Minibinder replacements against small ribosomal subunit protein uS19c

Target, small ribosomal subunit protein uS19c: MSRSLKKGPFIAAHLLKKINALDKNKKSDEVVVKTWSRSSTILPSMVGHVIGVYNGKQHVPVYVSEQMVGNKLGEFSPTRNFRSHVKSDKKSRR

Starting minibinder, 87 residues: HHHLSEEEKEELEEEIRELREELKIFQKMREMLKIKLKKVKERLKKASKGKKKYYKEQIKFFKEGIKNTTEEIKEIKEDLKEALALQ

This is the structural model for those sequences.
């Protein structure tokens, strides 16, 4: 029994409400939604929006494309202070 | 020059596929951020004095995003170049 399957994809409800409100008011092209919710799952309704995603220092704009659906927002706002570029070989588990 | 196991070949091919997908995602992101930046600049030209500060802050936000995305693209391209050289 997988615990992750019982929880389903995490989506910050406040983020989703803001996105839907922008679509309804036809302001999605003009207004950027900022969020700290790096763990929110990207939904199809978010495609075409620019979301300001916090990276530990500042919000960075992330344009959501169809290829991103199902991934987490934080995957597209890398943390520069994390030194991921210097340790890119850490993926080999050594 | 070197013999990769079948497993190592499969891992390398998956890495290359992931890098190409990541590159496409960030390239599209940069292009769309540039489009949004241009739109915000046009809005600033037509903005009332009460809205100018808001649009100037958005311009700074999009410019920094384009800079960060450009750096990310460069890093992905270097990783891709190295992975392709190992084939």
């Amino acid at each position: 029994m997988s615990r992750s399957l019982k929880k389903g994809p995490f989506i910050a409800a406040h983020l989703l409400k803001k996105i839907n409100a922008l679509d309804k008011n036809k302001k999605s092209d003009e207004v950027v939604v900022k969020t700290w919710s790096r763990s929110s799952t990207i939904l199809p309704s978010m495609v075409g929006h620019v979301i300001g995603v916090y990276n530990g220092k500042q919000h960075v704009p992330v344009y959501v494309s169809e290829q991103m659906v199902g991934n987490k927002l934080g995957e597209f706002s890398p943390t520069r202070n994390f030194r991921s570029h210097v340790k890119s070989d850490k993926k080999s588990r050594r | 020059h070197h013999h990769l196991s079948e497993e190592e070949k499969e891992e390398l091919e998956e890495e290359i596929r992931e890098l190409r997908e990541e590159l496409k995602i960030f390239q599209k992101m940069r292009e769309m951020l540039k489009i949004k930046l241009k739109k915000v600049k046009e809005r600033l030209k037509k903005a009332s004095k009460g809205k100018k500060k808001y649009y100037k802050e958005q311009i700074k936000f999009f410019k920094e995003g384009i800079k960060n995305t450009t750096e990310e693209i460069k890093e992905i391209k270097e990783d891709l170049k190295e992975a392709l050289a190992l084939q």

The binder's two helices lay across a largely hydrophobic site, formed by target strand residues Val32, Val50 and His59 to Tyr63 and helical residues Met68 and Phe76. Beside it, a target loop presented the acidic Asp29 and Glu30. All structures and binding outcomes here were computed by prediction, and none was measured experimentally. Each mutant carried replacements in the binder and was compared with the reference, meaning the best design up to that point.

The replacement p.Lys28Leu scored level with the starting design, which remained the reference. Lysine had only grazed target Tyr63 and Ser65, and leucine only grazed Ser65, suggesting a position with little surface to bury.

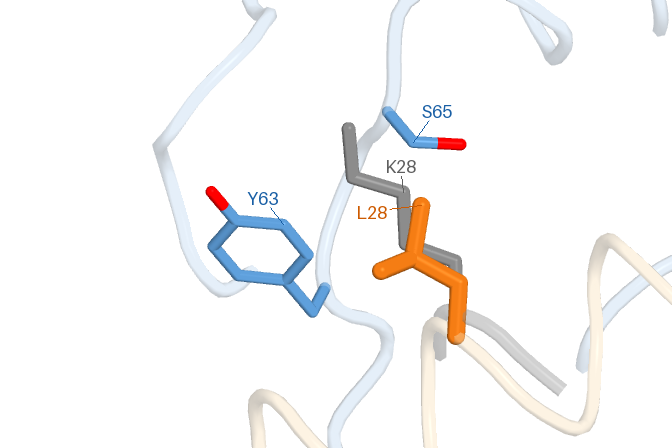
Binder p.Lys28Leu is shown with the old side chain gray, the new one orange, and target Tyr63 and Ser65 blue. Throughout, dashed lines are the polar contacts of just the one model drawn; the discussion ignores those that don't recur across predictions.

Together, p.Ile25Tyr and p.Asn68Gln were predicted to weaken binding greatly. Binder Ile25 had nestled against target Gln67, Met68 and Phe76, whereas binder Asn68 was peripheral. The mutant could not be placed reliably. Tyrosine may have been too bulky, though neither replacement was tested alone.

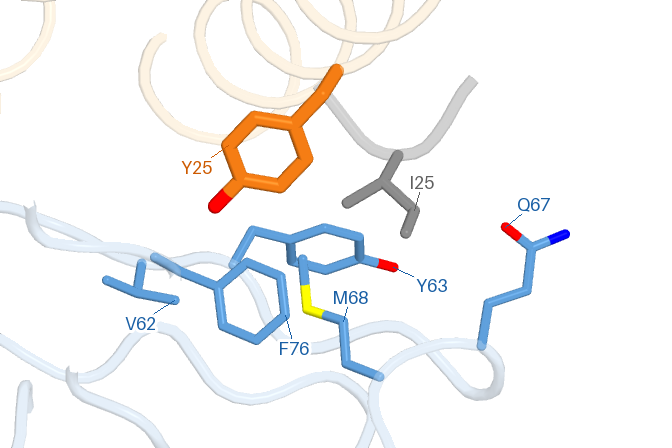
Binder p.Ile25Tyr is shown with target Gln67, Met68 and Phe76.

The mutant with p.Glu15Ile and p.Phe61Asp scored far below the reference, and its placement was uncertain. Binder Glu15 had scarcely reached target Lys91, but binder Phe61 had covered target Val32, Lys34 and His59 to Pro61. Putting a carboxylate on that mostly nonpolar surface was the likelier cause.

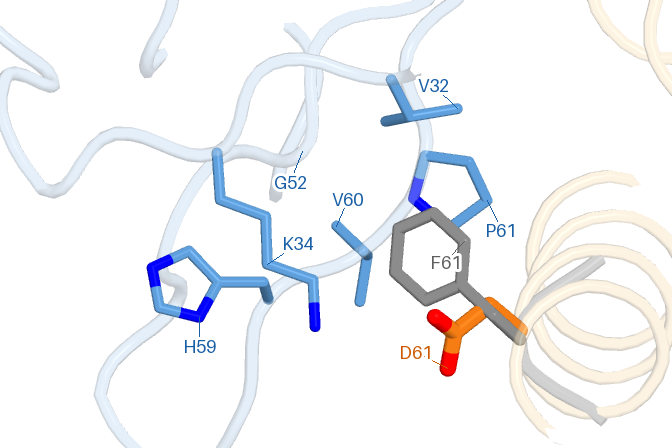
Binder p.Phe61Asp is overlaid on the earlier pose beside target Val32, Lys34 and His59 to Pro61.

Pairing p.Ile25Tyr with p.Tyr55Asn underperformed badly in silico and gave no dependable binding mode. Binder Tyr55 had hydrogen-bonded to target Glu30, which the shorter asparagine might not reach. Both mutants with tyrosine at binder position 25 fared poorly, consistent with crowding near target Met68 and Phe76.

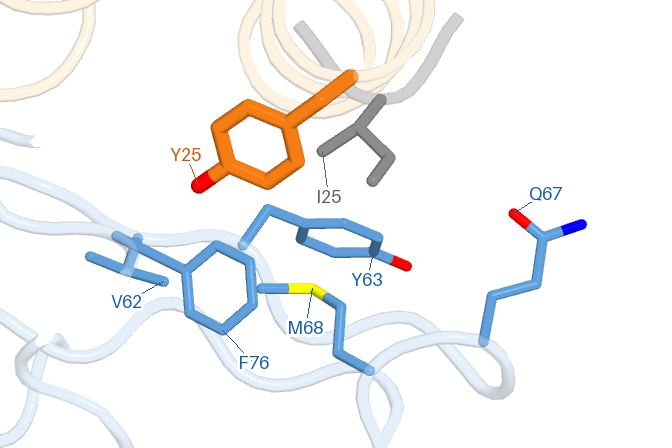
Target Val62, Tyr63, Gln67, Met68 and Phe76 appear with binder p.Ile25Tyr.

The combination of p.Arg43Ile and p.Phe61Leu was expected to hurt binding, and its geometry was unresolved. Isoleucine could not keep binder Arg43's salt bridge to target Asp29, and leucine offered the target strands less surface than phenylalanine. Either could have contributed.

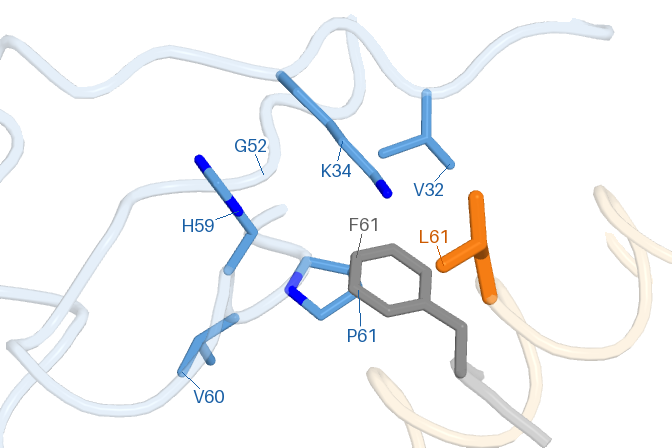
Binder p.Phe61Leu is shown with target Val32, Gly52 and His59 to Pro61.

On its own, p.Lys36Arg was predicted to strengthen binding, and this mutant became the reference. Lysine had formed a salt bridge with target Asp29. Arginine instead hydrogen-bonded to the backbone of target Ser28 and Asp29 while still resting on Val50, so its broad guanidinium group may have suited the loop. Elsewhere, binder Glu75 gained contact with target Arg83, while binder Tyr55 and Gln58 lost their hydrogen bonds to target Glu30.

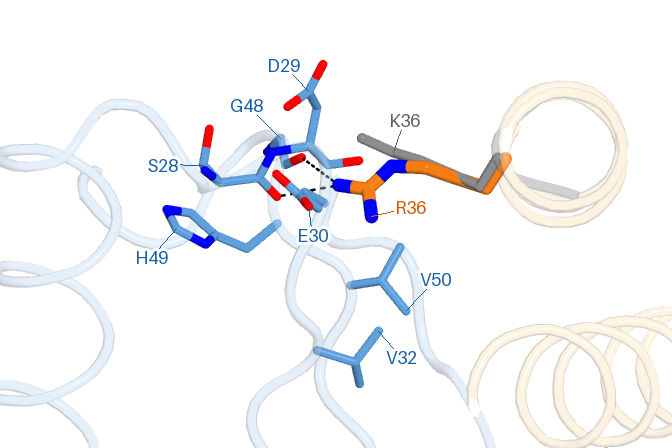
Binder p.Lys36Arg appears beside target Ser28, Asp29 and Val50.

With p.Gln58Thr and p.Phe61Glu, the design scored far below the reference and lacked a trustworthy pose. Binder Gln58 had by then only brushed target Glu30. Suspicion therefore fell on binder position 61, where an acid again replaced a well-packed ring.

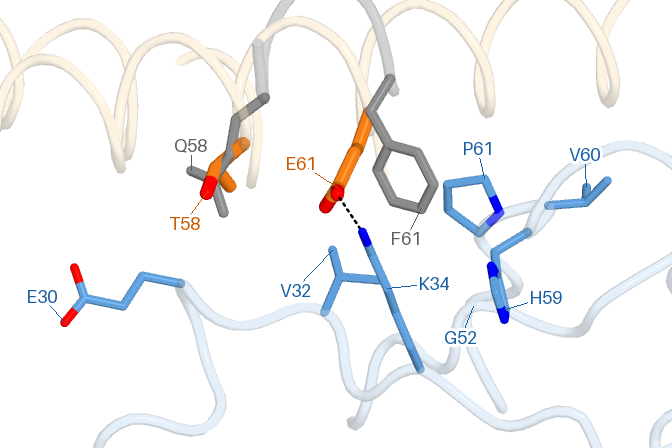
Binder p.Phe61Glu and p.Gln58Thr are shown with target Glu30, Val32 and His59 to Pro61.

The replacements p.Met29Ile and p.Glu78Ser were expected to hurt binding severely, and the complex could not be modelled with confidence. Binder Met29 had lain against target Val62 and Tyr63, while binder Glu78 had no lasting contact. A shorter, beta-branched isoleucine may have been unable to follow methionine's flexible path.

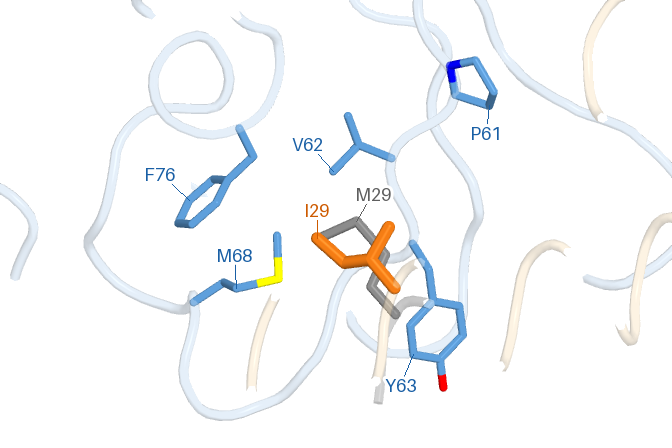
Binder p.Met29Ile appears with target Val62, Tyr63, Met68 and Phe76.

A mutant carrying p.Glu21Arg and p.Phe26Tyr outperformed the reference in silico, and both replacements were kept. Binder Glu21 had hardly met target Gln67, whereas arginine hydrogen-bonded to that residue's backbone and to target Asn71. Tyrosine preserved the packing against target Phe76. The new bonds plausibly explained the gain, though the replacements were not separated. Binder Phe61 lost contact with target Lys34, and binder Glu72 lost a salt bridge to target Arg83.

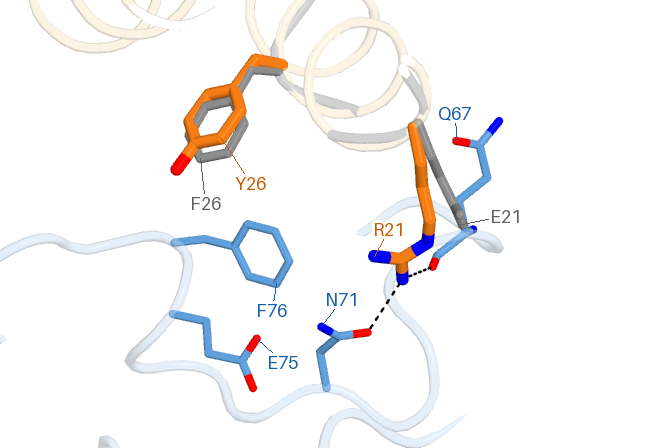
Binder p.Phe26Tyr and p.Glu21Arg are shown with target Gln67, Asn71 and Phe76.

Next, p.Glu64Phe scored above the reference and was carried forward. Glutamate had merely skimmed target Gln58, but phenylalanine settled against target Gln58, Val60 and Pro61. Covering more nonpolar strand surface probably outweighed the lost contact between binder Leu33 and target Pro61.

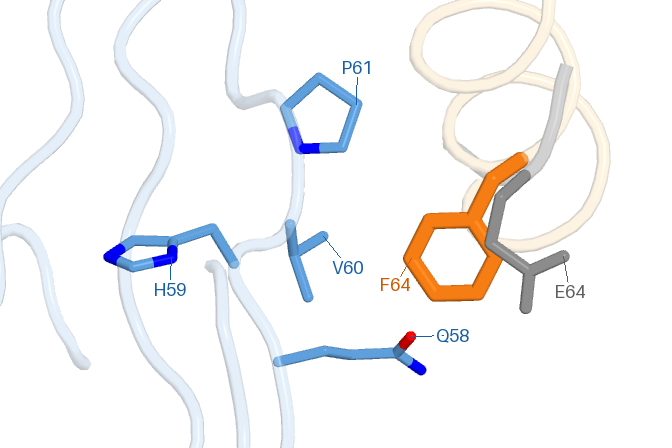
Target Gln58 to Pro61 appear beside binder p.Glu64Phe.

The replacement p.Glu75Asp left predicted binding about the same and was not kept. The shorter acid gave up a marginal contact with target Arg83, while binder Glu15 gained a salt bridge to target Arg93.

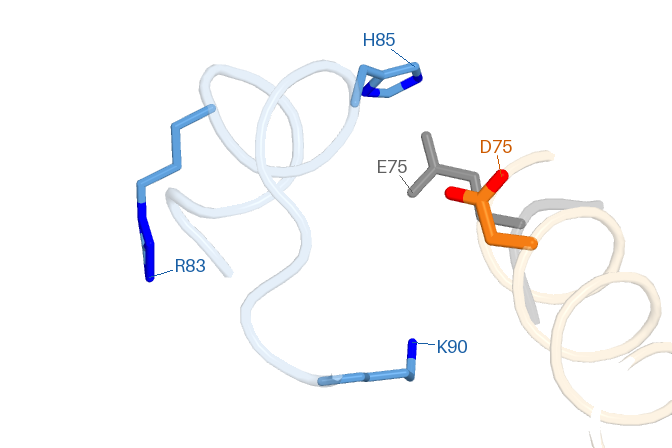
Binder p.Glu75Asp is shown with target Arg83, His85 and Lys90.

Combining p.Arg43Ala and p.Glu75Arg made no clear difference in silico, so the reference stood. Alanine lost arginine's bonds to target Asp29 and its packing on Glu30, the new arginine sat near the like-charged target Arg80, and binder Phe64 left target Pro61. These apparently unfavorable changes did not explain the neutral result.

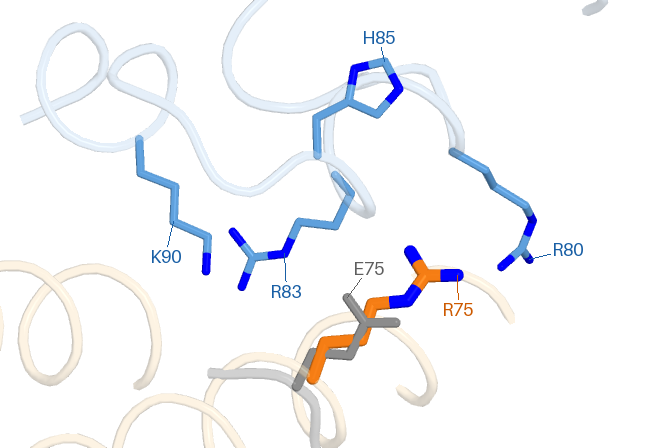
Binder p.Glu75Arg appears with target Arg80, Arg83, His85 and Lys90.

The mutant with p.Glu18Gln and p.Arg36Lys scored on a par with the reference and was set aside. Binder position 18 had no persistent contact in either form. Lysine traded arginine's backbone hydrogen bonds, by then to target Ser28 and Gly48, for a salt bridge to Asp29, and lay against target Val50 and Tyr63. Arginine's earlier advantage may thus have depended on the surrounding sequence.

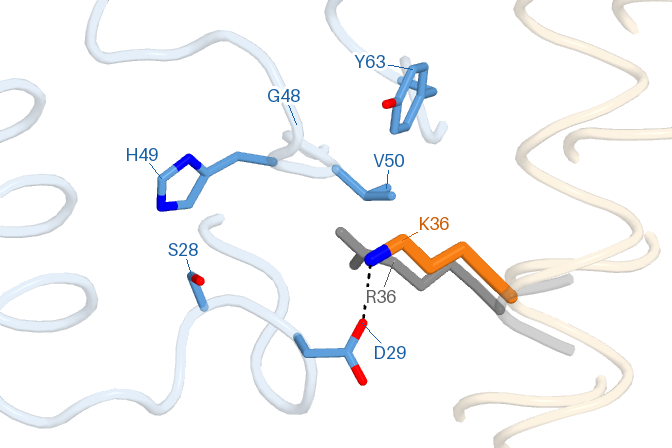
Binder p.Arg36Lys is shown with target Ser28, Asp29, Gly48, Val50 and Tyr63.

On its own, p.Phe61Ala was predicted to weaken binding sharply. The ring had contacted target Val32, Lys34, Gly52 and His59 to Pro61, whereas alanine only just reached Pro61. A new salt bridge from binder Arg43 to target Glu30 did not compensate. This mutant isolated binder position 61, suggesting that losing the ring's packing was costly even without adding a charge.

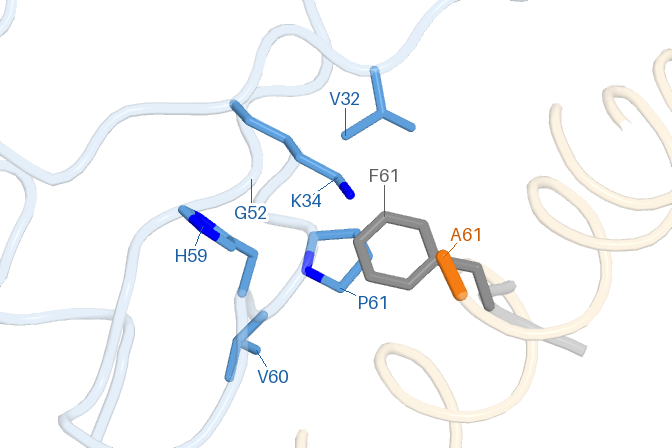
Binder p.Phe61Ala appears with target Val32, Lys34, Gly52 and His59 to Pro61.

Together, p.Met29Val and p.Phe61Trp scored far below the reference. Valine kept methionine's contact with target Tyr63 but lost Val62, Met68 and Phe76. Tryptophan retained most ring contacts and hydrogen-bonded to the backbone of target His59, but lost Val60, and binder Phe62 parted from target Val32. An underfilled position 29, an overfilled position 61, or both could have been responsible.

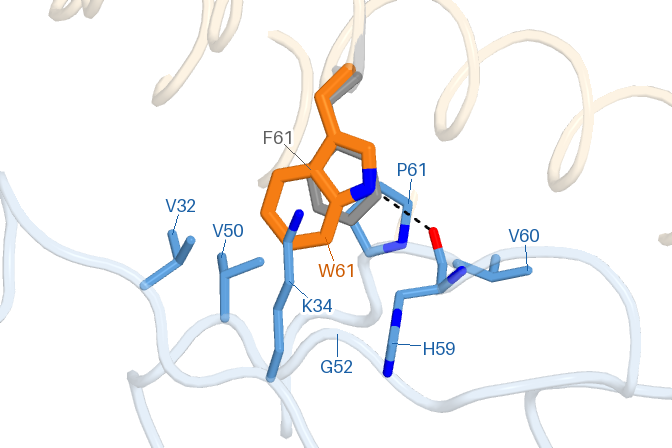
Binder p.Phe61Trp is shown with target Val32, Gly52 and His59 to Pro61.

With p.Glu22Asp, predicted binding was essentially unchanged, and the reference stayed. Neither acid engaged the target consistently, so shortening it presumably mattered little.

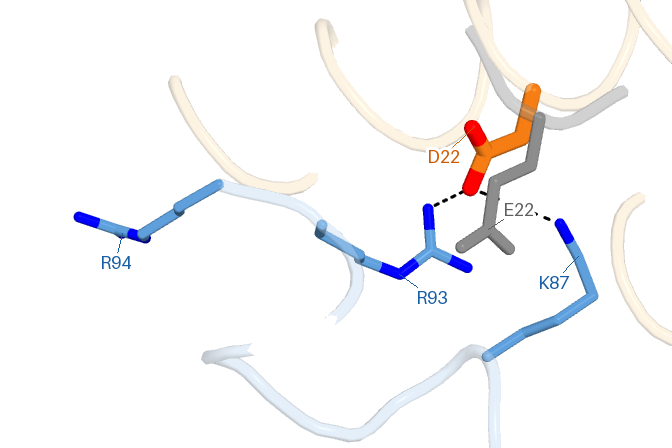
Target Lys87, Arg93 and Arg94 appear with binder p.Glu22Asp.

The pair p.Arg21Ala and p.Arg43Asn underperformed in silico. Alanine lost the hydrogen bonds to target Gln67 and Asn71, asparagine lost hold of target Asp29 and Glu30, and binder Phe64 slipped off target Pro61. Because removing binder Arg43 had been tolerated in the p.Arg43Ala mutant, losing binder Arg21 was the more probable cause.

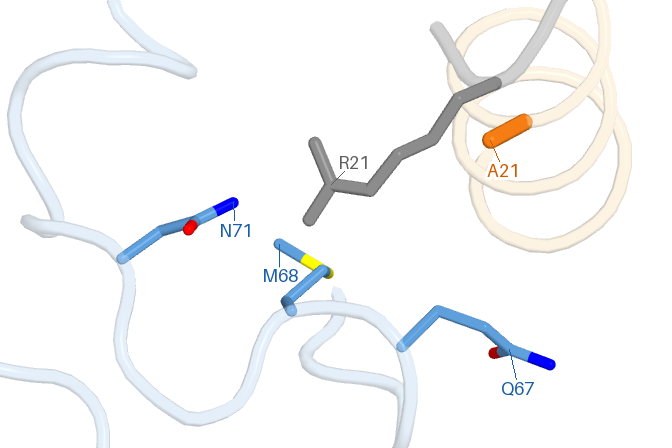
Binder p.Arg21Ala is shown with target Gln67, Met68 and Asn71.

Introducing p.Met32Ile and p.Lys39Pro was expected to hurt binding greatly. Isoleucine still met target Tyr63, but proline removed a salt bridge to target Asp29. The binder shifted, separating its Phe62 from target Val50 and its Phe64 from target Pro61. Proline lacks a backbone amide hydrogen and may have distorted the first helix.

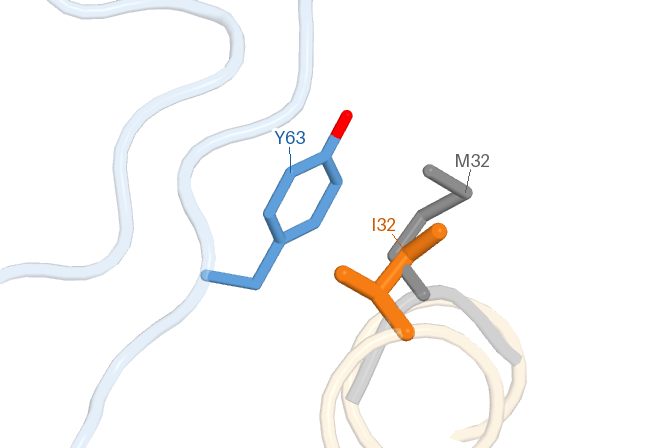
Binder p.Met32Ile appears beside target Tyr63.

The mutant with p.Glu42Ala and p.Leu86Glu scored above the reference and took its place. Neither position had a stable target contact before or after, so the contacts did not explain the gain.

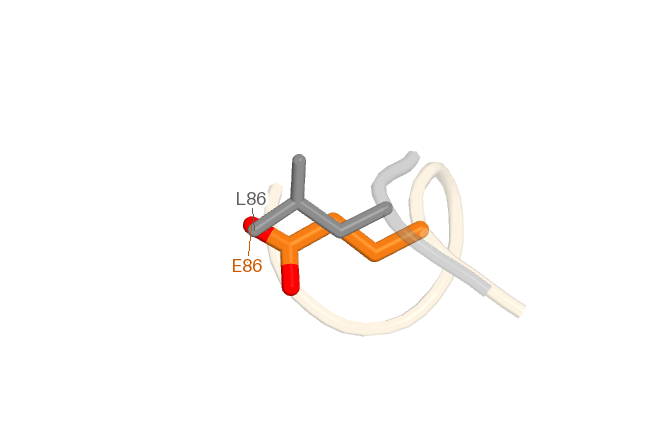
Binder p.Leu86Glu is shown with no target residue near enough to draw.

That mutant was the best design overall and scored far above the start. It carried p.Glu21Arg, p.Phe26Tyr, p.Lys36Arg, p.Glu42Ala, p.Glu64Phe and p.Leu86Glu.

Final minibinder: HHHLSEEEKEELEEEIRELRRELKIYQKMREMLKIRLKKVKARLKKASKGKKKYYKEQIKFFKFGIKNTTEEIKEIKEDLKEALAEQ

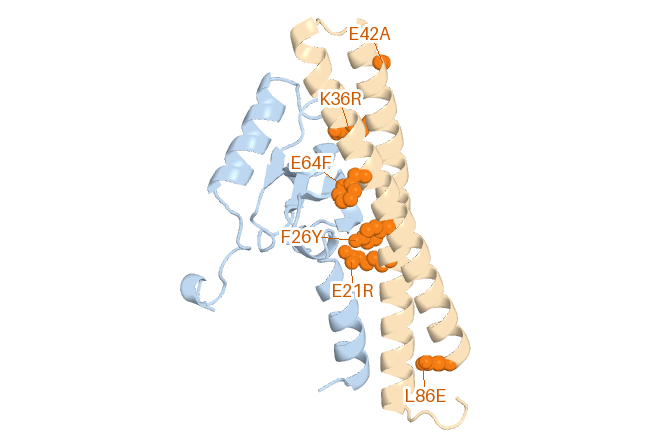
The final complex is shown with the target pale blue, the binder pale orange, and side chains that differ from the start as orange spheres.

Overall, the predictions favored closely fitted hydrophobic side chains bordered by long polar ones. On the binder's second helix, that meant phenylalanine at position 61 against target Val32, Gly52 and His59 to Pro61, with another at position 64 extending the covered surface. On the first helix, they favored keeping Ile25 and the flexible Met29 against target Met68 and Phe76, with an aromatic ring at binder position 26. At the edges, they favored arginine at binder position 21, reaching target Gln67 and Asn71, and arginine or, depending on context, lysine at binder position 36 beside target Asp29. Binder positions 22, 28 and 75 tolerated the replacements tried, and the salt bridge from binder Arg43 appeared dispensable in one setting.

The clearest thing to avoid was stripping the ring from binder position 61. On the less certain evidence of paired replacements, the predictions also disfavored acids, leucine or tryptophan there, tyrosine at position 25, beta-branched residues at position 29, and proline within the first helix.